Researcher: The target is an HPr family phosphocarrier protein from a Planctomycetota bacterium.

Target sequence: MSEAKATRRVTVANHTGLHIRPISLLAKLASQFRARIEVVKDRQRANAKSVLELLSLGGQPGEEFLLEAEGEDAEAAVEALARLFAQGFHEDEAQTAH

Starting antibody Fv, numbered sequentially along each chain: VH: EVQLVESGGGLVQPGGSLRLSCAASGFTFTVYVMHWVRQAPGKGLEWVASIYPVLDITSYADSVKGRFTISADTSKNTAYLQMNSLRAEDTAVYYCARGGYLRGSSGIVETVVYWGQGTLVTVSS VL: DIQMTQSPSSLSASVGDRVTITCRASQSDEFNDFAWYQQKPGKAPKLLIYSATTLQSGVPSRFSGSRSGTDFTLTISSLQPEDFATYYCQQLDAYNRLTFGQGTKVELK

Predicted complex (target, then binder):
Amino acid sequence: MSEAKATRRVTVANHTGLHIRPISLLAKLASQFRARIEVVKDRQRANAKSVLELLSLGGQPGEEFLLEAEGEDAEAAVEALARLFAQGFHEDEAQTAH
Amino acid sequence: EVQLVESGGGLVQPGGSLRLSCAASGFTFTVYVMHWVRQAPGKGLEWVASIYPVLDITSYADSVKGRFTISADTSKNTAYLQMNSLRAEDTAVYYCARGGYLRGSSGIVETVVYWGQGTLVTVSS
Amino acid sequence: DIQMTQSPSSLSASVGDRVTITCRASQSDEFNDFAWYQQKPGKAPKLLIYSATTLQSGVPSRFSGSRSGTDFTLTISSLQPEDFATYYCQQLDAYNRLTFGQGTKVELK
């Protein structure tokens, strides 16, 4: 009953898309939170803590997804993951070009 | 309960090296960004470097790029700042600081919440 | 890079005065957080305001923050003896970089 819920639209901002490295970072970070977290597109859902489910989902540059989280730390989880998406998973010049 | 304790400061000659440590306790280290911020005597605060420990993602101020390396050991809840090729202008109190998720006006935000007490680095002949 | 222009660099005031400190950011993005810190000599900075307007727990209600676009203001409605200190604005960007204003020293007149 007191479980927090959070949702956030995110975009694949890096030019190489949601391949194994971005997926690995996403799963590592998601796994630090207690909340249940999913990455959602249309009819497909992937557990954000599962590399295999995220690989099956995939993602092209510019593609949008919905983050959905439920649990005590859901809002913090969604904020952290949304920042990782906005950073382009640190694959482009974002770390060095600003 | 949250504590950040810096260590490793001291007197060093120009061109020398020091390694600073920030021992963290009272929280799960892996989900928070750690920062090093320095303050030269009588001067303002200057950001030095940041690390996202679980991801090993780092950022550096232009003034220290190529000379300083931030790192973290999640098994020891400790962040480090390796300072090489030290210059007189690097003389400062070095603080470590931790990010946190707080409820702001429009939802949860990440902000810098906790600071250590600092460790003094003096670079002089 | 984000630039933070803080004004004034110092001011003299009496207990009971209304004090206003301003900070202008060259830019601010969705994930950026804006904060105000108080620092006394020999001490670490103390968080006063985050999210531009939200008062940190334990900070007296005489402190307030406001925002208009990239212009940010810290106000102390009635200065107390313990408020003589240096104040910094700070922005945390989406890439975990911090930028500080140069500080405002508030001194007893």
């Amino acid at each position: 009953m007191s479980e927090a819920k959070a949702t956030r639209r995110v975009t694949v901002a890096n030019h190489t898309g949601l391949h194994i490295r971005p997926i690995s970072l996403l799963a590592k970070l998601a796994s630090q939170f207690r909340a249940r977290i999913e990455v959602v597109k249309d009819r497909q859902r992937a557990n954000a803590k599962s590399v295999l489910e995220l690989l099956s989902l995939g993602g092209q540059p510019g593609e949008e997804f919905l983050l959905e989280a439920e649990g005590e730390d859901a809002e913090a989880a969604v904020e952290a993951l949304a920042r990782l998406f906005a950073q382009g998973f640190h694959e482009d010049e974002a770390q060095t070009a600003h | 309960e949250v504590q950040l304790v810096e260590s490793g400061g001291g007197l060093v000659q120009p061109g020398g090296s020091l390694r600073l440590s920030c021992a963290a306790s009272g929280f799960t280290f892996t989900v928070y960004v750690m920062h090093w911020v320095r303050q030269a005597p009588g001067k303002g605060l200057e950001w030095v470097a940041s690390i996202y420990p679980v991801l090993d993602i780092t950022s550096y101020a232009d003034s220290v790029k190529g000379r300083f390396t931030i790192s973290a050991d999640t098994s020891k809840n400790t962040a480090y700042l390796q300072m090489n090729s030290l210059r007189a202008e690097d003389t400062a109190v070095y603080y470590c600081a931790r990010g946190g998720y707080l409820r702001g006006s429009s939802g949860i935000v990440e902000t810098v919440v906790y600071w250590g007490q600092g460790t003094l680095v003096t670079v002089s002949s | 890079d984000i630039q933070m222009t803080q004004s004034p660099s110092s001011l003299s005031a009496s207990v009971g005065d209304r004090v206003t400190i301003t900070c202008r950011a060259s830019q601010s993005d969705e994930f950026n957080d804006f904060a105000w810190y108080q620092q006394k000599p020999g001490k670490a900075p103390k968080l006063l305001i985050y999210s531009a307007t939200t008062l940190q727990s334990g900070v007296p209600s005489r402190f307030s923050g406001s925002r208009s676009g990239t212009d940010f203001t810290l106000t102390i409605s009635s200065l107390q003896p313990e408020d003589f200190a240096t104040y910094y604005c700070q922005q945390l960007d989406a890439y975990n970089r911090l930028t500080f204003g140069q500080g405002t020293k508030v001194e007893l007149k």

Modeller: Every structure and every effect on binding described here comes from computation, not from experiment.

Researcher: What does light-chain E30→W do?

Modeller: It ranks far worse than the starting design. In CDR-L1, E30 forms a salt bridge with R8 on a strand of the target. Tryptophan removes the negative charge and adds a bulky ring, and the variant has no reliable predicted pose. The lost charge pairing is a plausible cause, though bulk could also contribute.

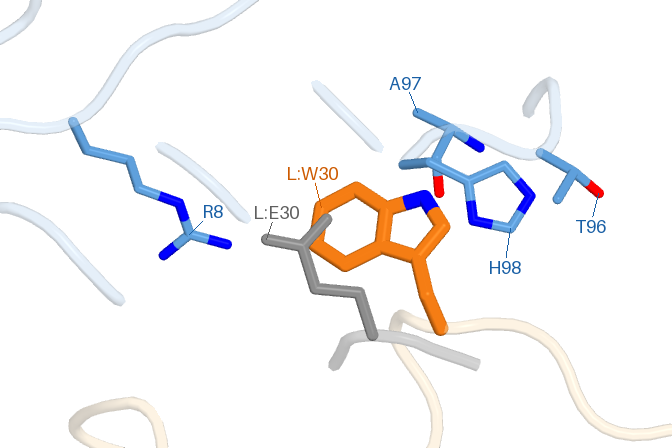
Light-chain E30→W is shown with target R8, T96, A97 and H98, with the old side chain gray, the new one orange and target residues blue. Only one of the repeated predictions is pictured each time, with dashes for its possible hydrogen bonds; some don't hold up in repeat predictions, and the text doesn't count them.

Researcher: How about heavy-chain L55→W together with I57→T?

Modeller: The predicted effect is strongly negative. Both sit in CDR-H2, where L55 nestles against the target's L25, K28, L29 and L84, and I57 rests on its H90. The variant cannot be placed with confidence. Tryptophan may overfill that largely hydrophobic patch, while threonine offers less nonpolar surface, but their effects cannot be separated.

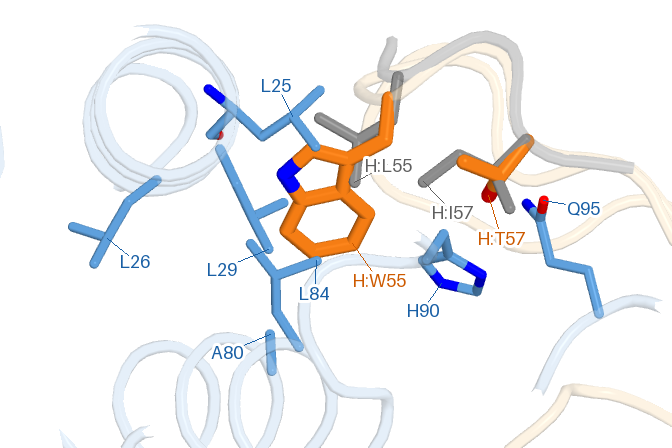
Heavy-chain L55→W and I57→T are laid onto the earlier design's pose, with target residues including L25, L29, L84 and H90.

Researcher: And light-chain F31→L?

Modeller: That ranks far worse. F31, in CDR-L1, lies against the target's R8, E79, A82, R83 and A86, and also makes a backbone hydrogen bond with R83. With leucine, the pose is uncertain. Leucine is still hydrophobic, so I infer that shape matters: a flat ring may cover the small alanines and long arginine stems better.

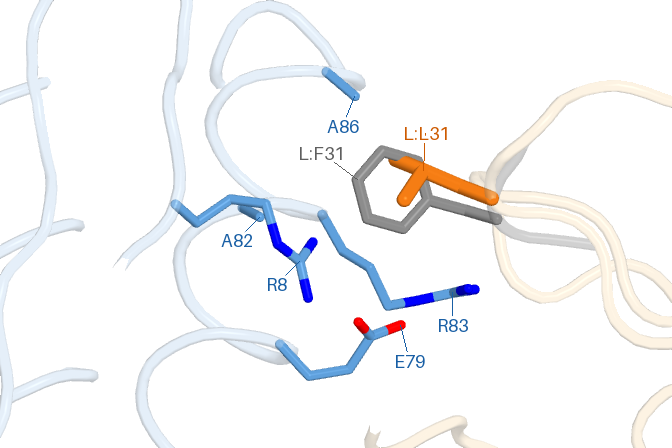
Light-chain F31→L is shown with target R8, E79, A82, R83 and A86.

Researcher: What happens with heavy-chain T30→S?

Modeller: Its predicted effect is negative. This CDR-H1 threonine hydrogen-bonds to the target's Q32, and serine keeps both the hydroxyl and the bond. The contacts therefore don't explain the drop. Threonine's methyl group might help steady the loop, but that is conjecture.

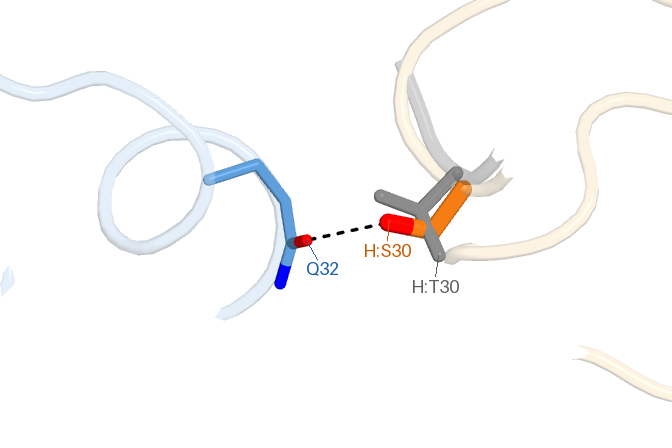
Heavy-chain T30→S is shown with target Q32.

Researcher: Suppose heavy-chain T30→I is combined with light-chain F31→Y.

Modeller: The pair ranks worse, and no dependable pose emerges. Isoleucine has no hydroxyl to offer the target's Q32. Tyrosine keeps the ring of F31 but adds a polar group to a side chain that sits near the target's A82 and A86. Either change could be responsible.

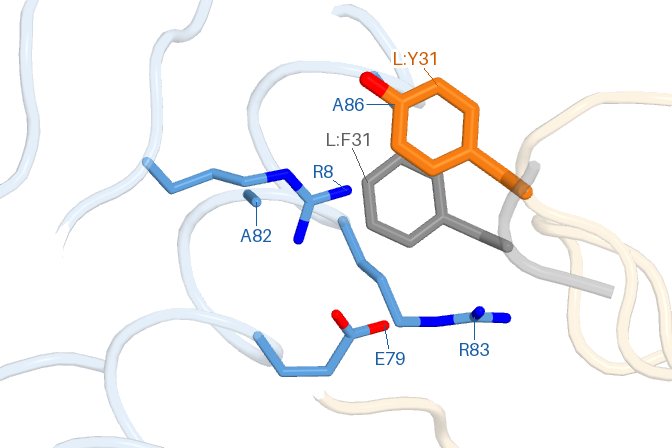
Light-chain F31→Y is shown with target R8, E79, A82, R83 and A86.

Researcher: What about heavy-chain I108→S?

Modeller: The predicted effect is negative. I108, in CDR-H3, leans against the target's E75, whereas the serine variant has no well-defined placement. Even a charged residue like glutamate has a carbon stem that a hydrophobic neighbour can cover, and serine is probably too small and polar for that role.

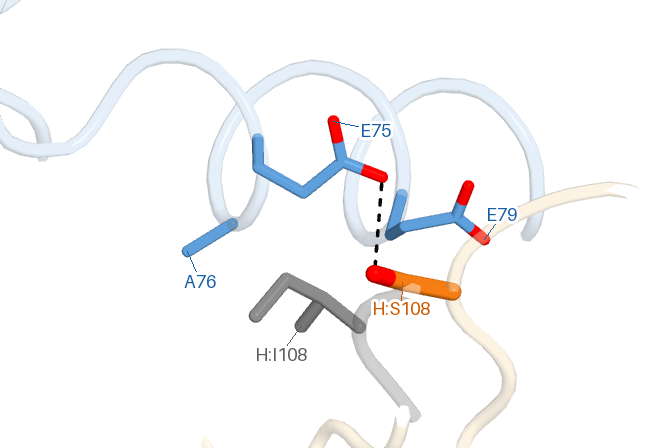
Heavy-chain I108→S is shown with target E75, A76 and E79.

Researcher: How does heavy-chain L55→S fare with light-chain Y95→N?

Modeller: Far worse in the ranking. L55 fills the patch around the target's L25, L29 and L84, while Y95 in CDR-L3 lies against its Q87. Both become smaller and more polar, and the binding arrangement is left uncertain. Lost packing is a reasonable explanation, but I cannot divide it between the two sites.

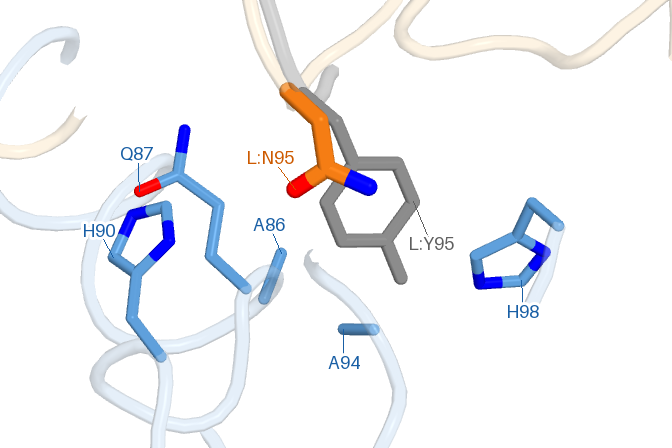
Light-chain Y95→N is laid onto the earlier design's pose, with target residues including A86, Q87 and H90.

Researcher: And light-chain F31→H with light-chain R97→S?

Modeller: Together they have a large negative predicted effect. Histidine puts a smaller, more polar ring where F31 meets the target's helix around A82 and R83. Serine shortens the CDR-L3 arginine that reaches the target's terminal H98. There is no trustworthy pose for this variant, and neither substitution can be singled out.

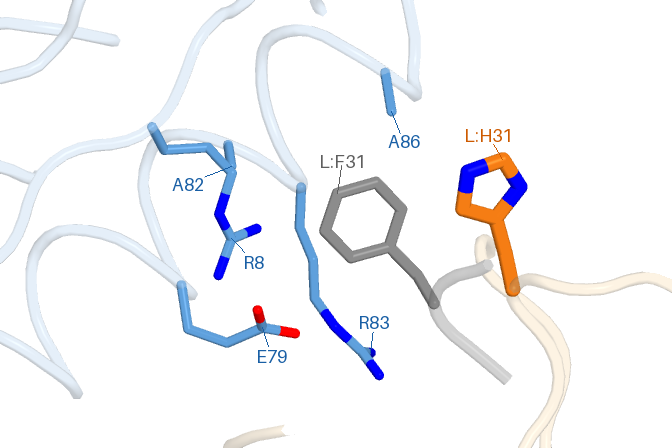
Light-chain F31→H is shown with target R8, E79, A82, R83 and A86.

Researcher: What does light-chain F31→G do alone?

Modeller: It ranks far worse, so the starting design is still the current lead. Glycine removes the whole side chain that spans the target's R8 and neighbouring helix, and it makes the loop more flexible. The pose becomes unreliable. Glycine retains the backbone atoms that could bond to the target's R83, which suggests those are not enough.

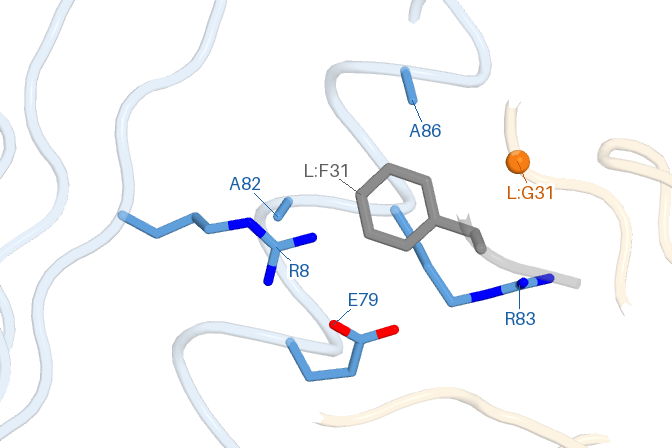
Light-chain F31→G is shown with target R8, E79, A82, R83 and A86.

Researcher: How about heavy-chain Y52→N?

Modeller: The predicted effect is positive, and this variant becomes the current lead. In CDR-H2, Y52 presses against the target's L29, while asparagine only grazes it. Less contact does not by itself explain a gain. One possibility is that the large ring crowds this spot and a smaller residue lets the surrounding loops settle.

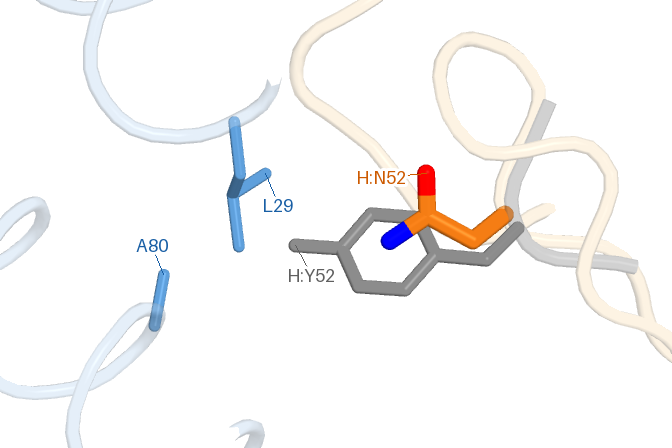
Heavy-chain Y52→N is shown with target L29 and A80.

Researcher: From there, what about heavy-chain N52→L with E110→Q?

Modeller: This ranks far better, and both substitutions carry into the current lead. L52 makes no consistent contact with the target. In CDR-H3, E110 had a salt bridge with the target's R83, whereas Q110 lies against both E79 and R83. Heavy-chain Y101 gains contact with the target's A80, and heavy-chain T30 loses some packing against its Q32.

Position 110 sits beside both an acidic and a basic target residue, so a neutral amide may avoid repulsion from E79 while still reaching R83. Leucine might also help by supporting the antibody's own loops. The gain belongs to the pair, since neither is tested alone.

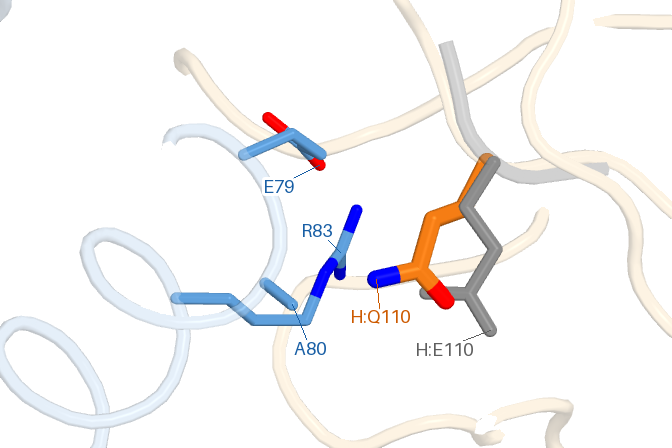
Heavy-chain E110→Q is shown with target E79, A80 and R83.

Researcher: What follows from heavy-chain V54→A with Q110→L?

Modeller: The predicted effect is roughly neutral, and the current lead stays. V54 in CDR-H2 touches the target's K28 and Q32, and alanine keeps only Q32. L110 keeps the target's R83 but gives up E79, while light-chain N96 gains a hydrogen bond to R83. These changes may offset each other. In this combination at least, position 110 need not be polar.

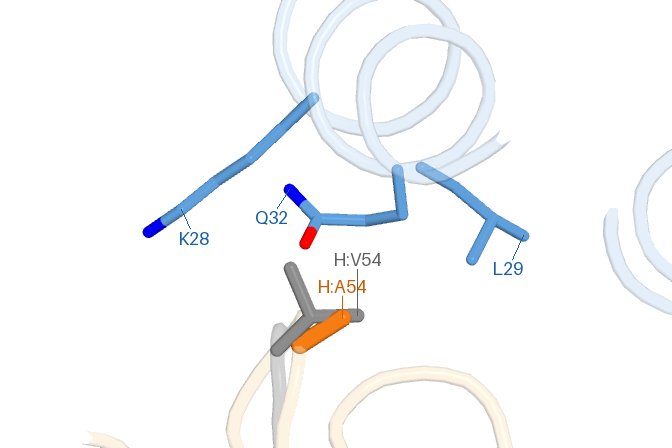
Heavy-chain V54→A is shown with target K28, L29 and Q32.

Researcher: And heavy-chain Y101→I with light-chain E30→D?

Modeller: That combination ranks far worse. Y101 in CDR-H3 covers the target's A76 and A80, where a broad ring can lie close to the helix. Isoleucine lacks that flat face. Aspartate keeps the charge of E30 but has less reach toward the target's R8. With no convincing pose, both remain possible causes.

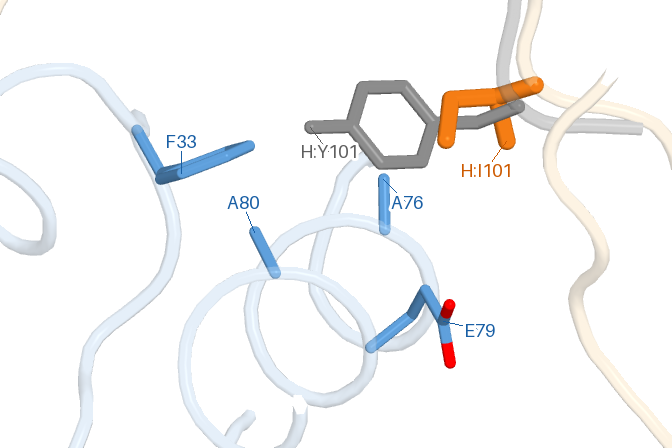
Heavy-chain Y101→I is laid onto the earlier design's pose, with target F33, A76, E79 and A80.

Researcher: What does heavy-chain Q110→T do?

Modeller: Its predicted effect is strongly negative. Threonine makes a hydrogen bond to the target's E79 but loses glutamine's packing against E79 and R83. Glutamate, glutamine and leucine all reach R83 from here, so I infer that the shorter threonine, branched next to the backbone, fills the space poorly. A hydrogen bond need not make up for lost packing.

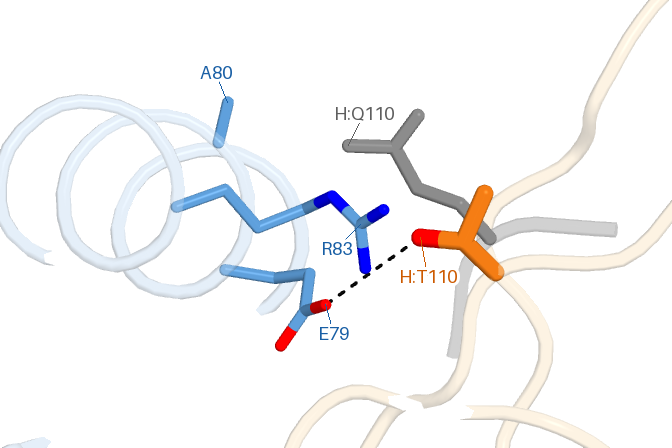
Heavy-chain Q110→T is shown with target E79, A80 and R83.

Researcher: How does heavy-chain I108→N do alongside light-chain F31→L?

Modeller: It ranks far worse than the current lead, and its pose is unresolved. In the lead, I108 touches the target's E75 and E79, and F31 covers its R8, A82, R83 and A86. F31→L alone caused a large drop in the starting design and may account for this one, so the result says little about asparagine.

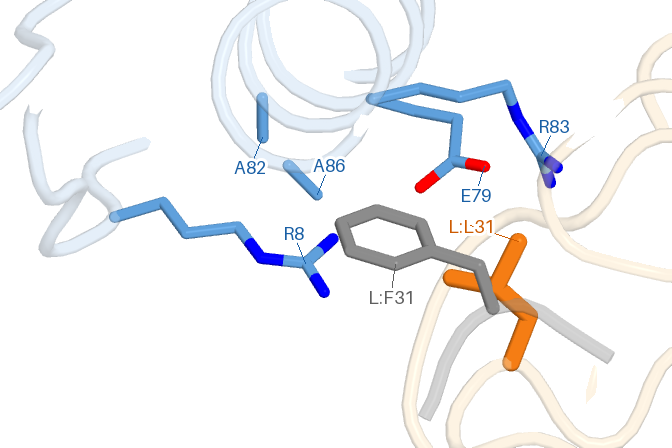
Light-chain F31→L is laid onto the earlier design's pose, with target R8, E79, A82, R83 and A86.

Researcher: What about heavy-chain I57→L with light-chain N32→S?

Modeller: The predicted effect is positive, and both join the current lead. L57 rests on the target's H90, just as isoleucine did. Position 32 in CDR-L1 has no lasting target contact with either residue, and heavy-chain I108 loses its contact with the target's E79. The contacts don't account for the gain, which might reflect a subtler fit or loop shape from either substitution.

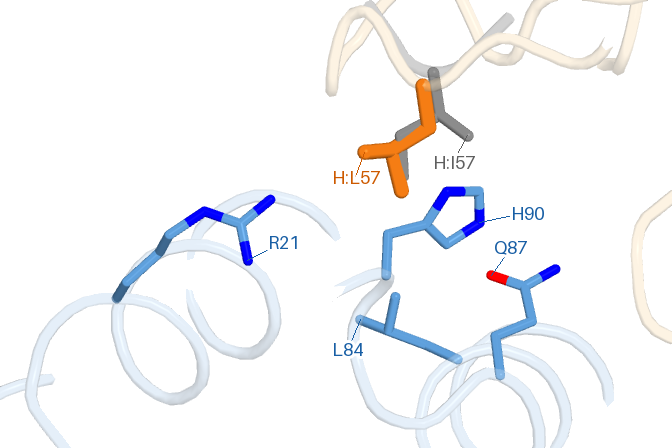
Heavy-chain I57→L is shown with target R21, L84, Q87 and H90.

Researcher: And light-chain F31→M with light-chain D93→R?

Modeller: The variant ranks far worse, so the current lead stands. Methionine touches the same target residues as F31 and adds a backbone hydrogen bond to R83. In CDR-L3, D93 had its own backbone bond to the target's R83, but arginine hardly reaches that residue and brings a like charge near it.

Light-chain E30 also loses its salt bridge with the target's R8, and heavy-chain Q110 its hydrogen bond to E79. New contacts, from heavy-chain Y101 to the target's E79 and from light-chain Y95 to its H90 and E93, do not compensate. Charge repulsion is plausible, but methionine may share the blame.

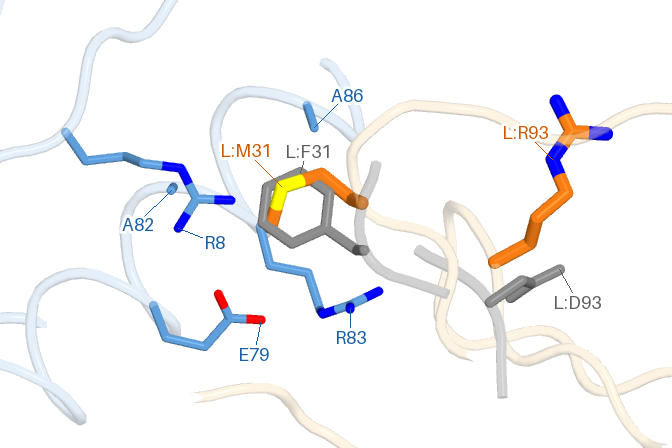
Light-chain F31→M and D93→R are shown with target R8, E79, A82, R83 and A86.

Researcher: Which design is best overall?

Modeller: The one carrying heavy-chain Y52→L, I57→L and E110→Q, with light-chain N32→S. It ranks far better than the start and has a confidently predicted interface.

Its sequence: VH: EVQLVESGGGLVQPGGSLRLSCAASGFTFTVYVMHWVRQAPGKGLEWVASILPVLDLTSYADSVKGRFTISADTSKNTAYLQMNSLRAEDTAVYYCARGGYLRGSSGIVQTVVYWGQGTLVTVSS VL: DIQMTQSPSSLSASVGDRVTITCRASQSDEFSDFAWYQQKPGKAPKLLIYSATTLQSGVPSRFSGSRSGTDFTLTISSLQPEDFATYYCQQLDAYNRLTFGQGTKVELK

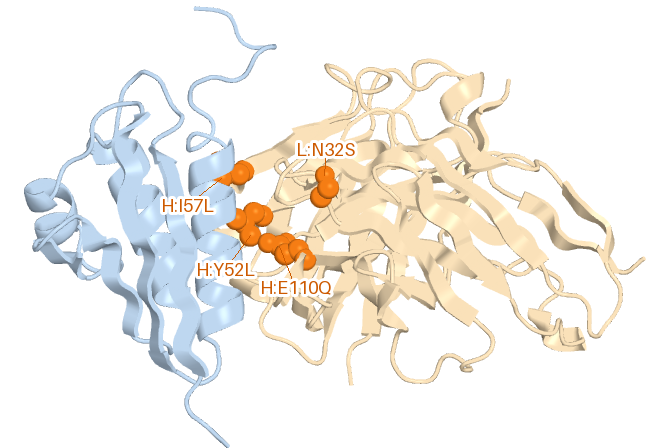
The whole final complex is shown with the target pale blue, the binder pale orange and side chains that differ from the start as orange spheres.

Researcher: What does this target want from a binder?

Modeller: The predictions favor close packing on its helices, supported by well-placed charges. On the light chain, that means phenylalanine at 31 over the target's R8, A82, R83 and A86, and glutamate at 30 paired with R8. Light-chain D93 and A94 make backbone bonds to the target's R83, with Y95 against its Q87.

On the heavy chain, they favor leucine at 55 in the target's L25, L29 and L84 patch, threonine at 30 by its Q32, and leucine at 57 on its H90. Heavy-chain Y101 covers the target's A76 and A80, while I108 and R103 meet its E75 through packing and a salt bridge. Position 110 appears to suit a neutral side chain long enough to reach the target's R83, and 52 something smaller than tyrosine.

The predictions argue against replacing light-chain F31, putting tryptophan at light-chain 30, or using short polar residues at heavy-chain 108 and 110. Changing heavy-chain L55 or Y101, or placing a positive charge near the target's R83, also looks unfavorable, though that evidence comes only from paired substitutions.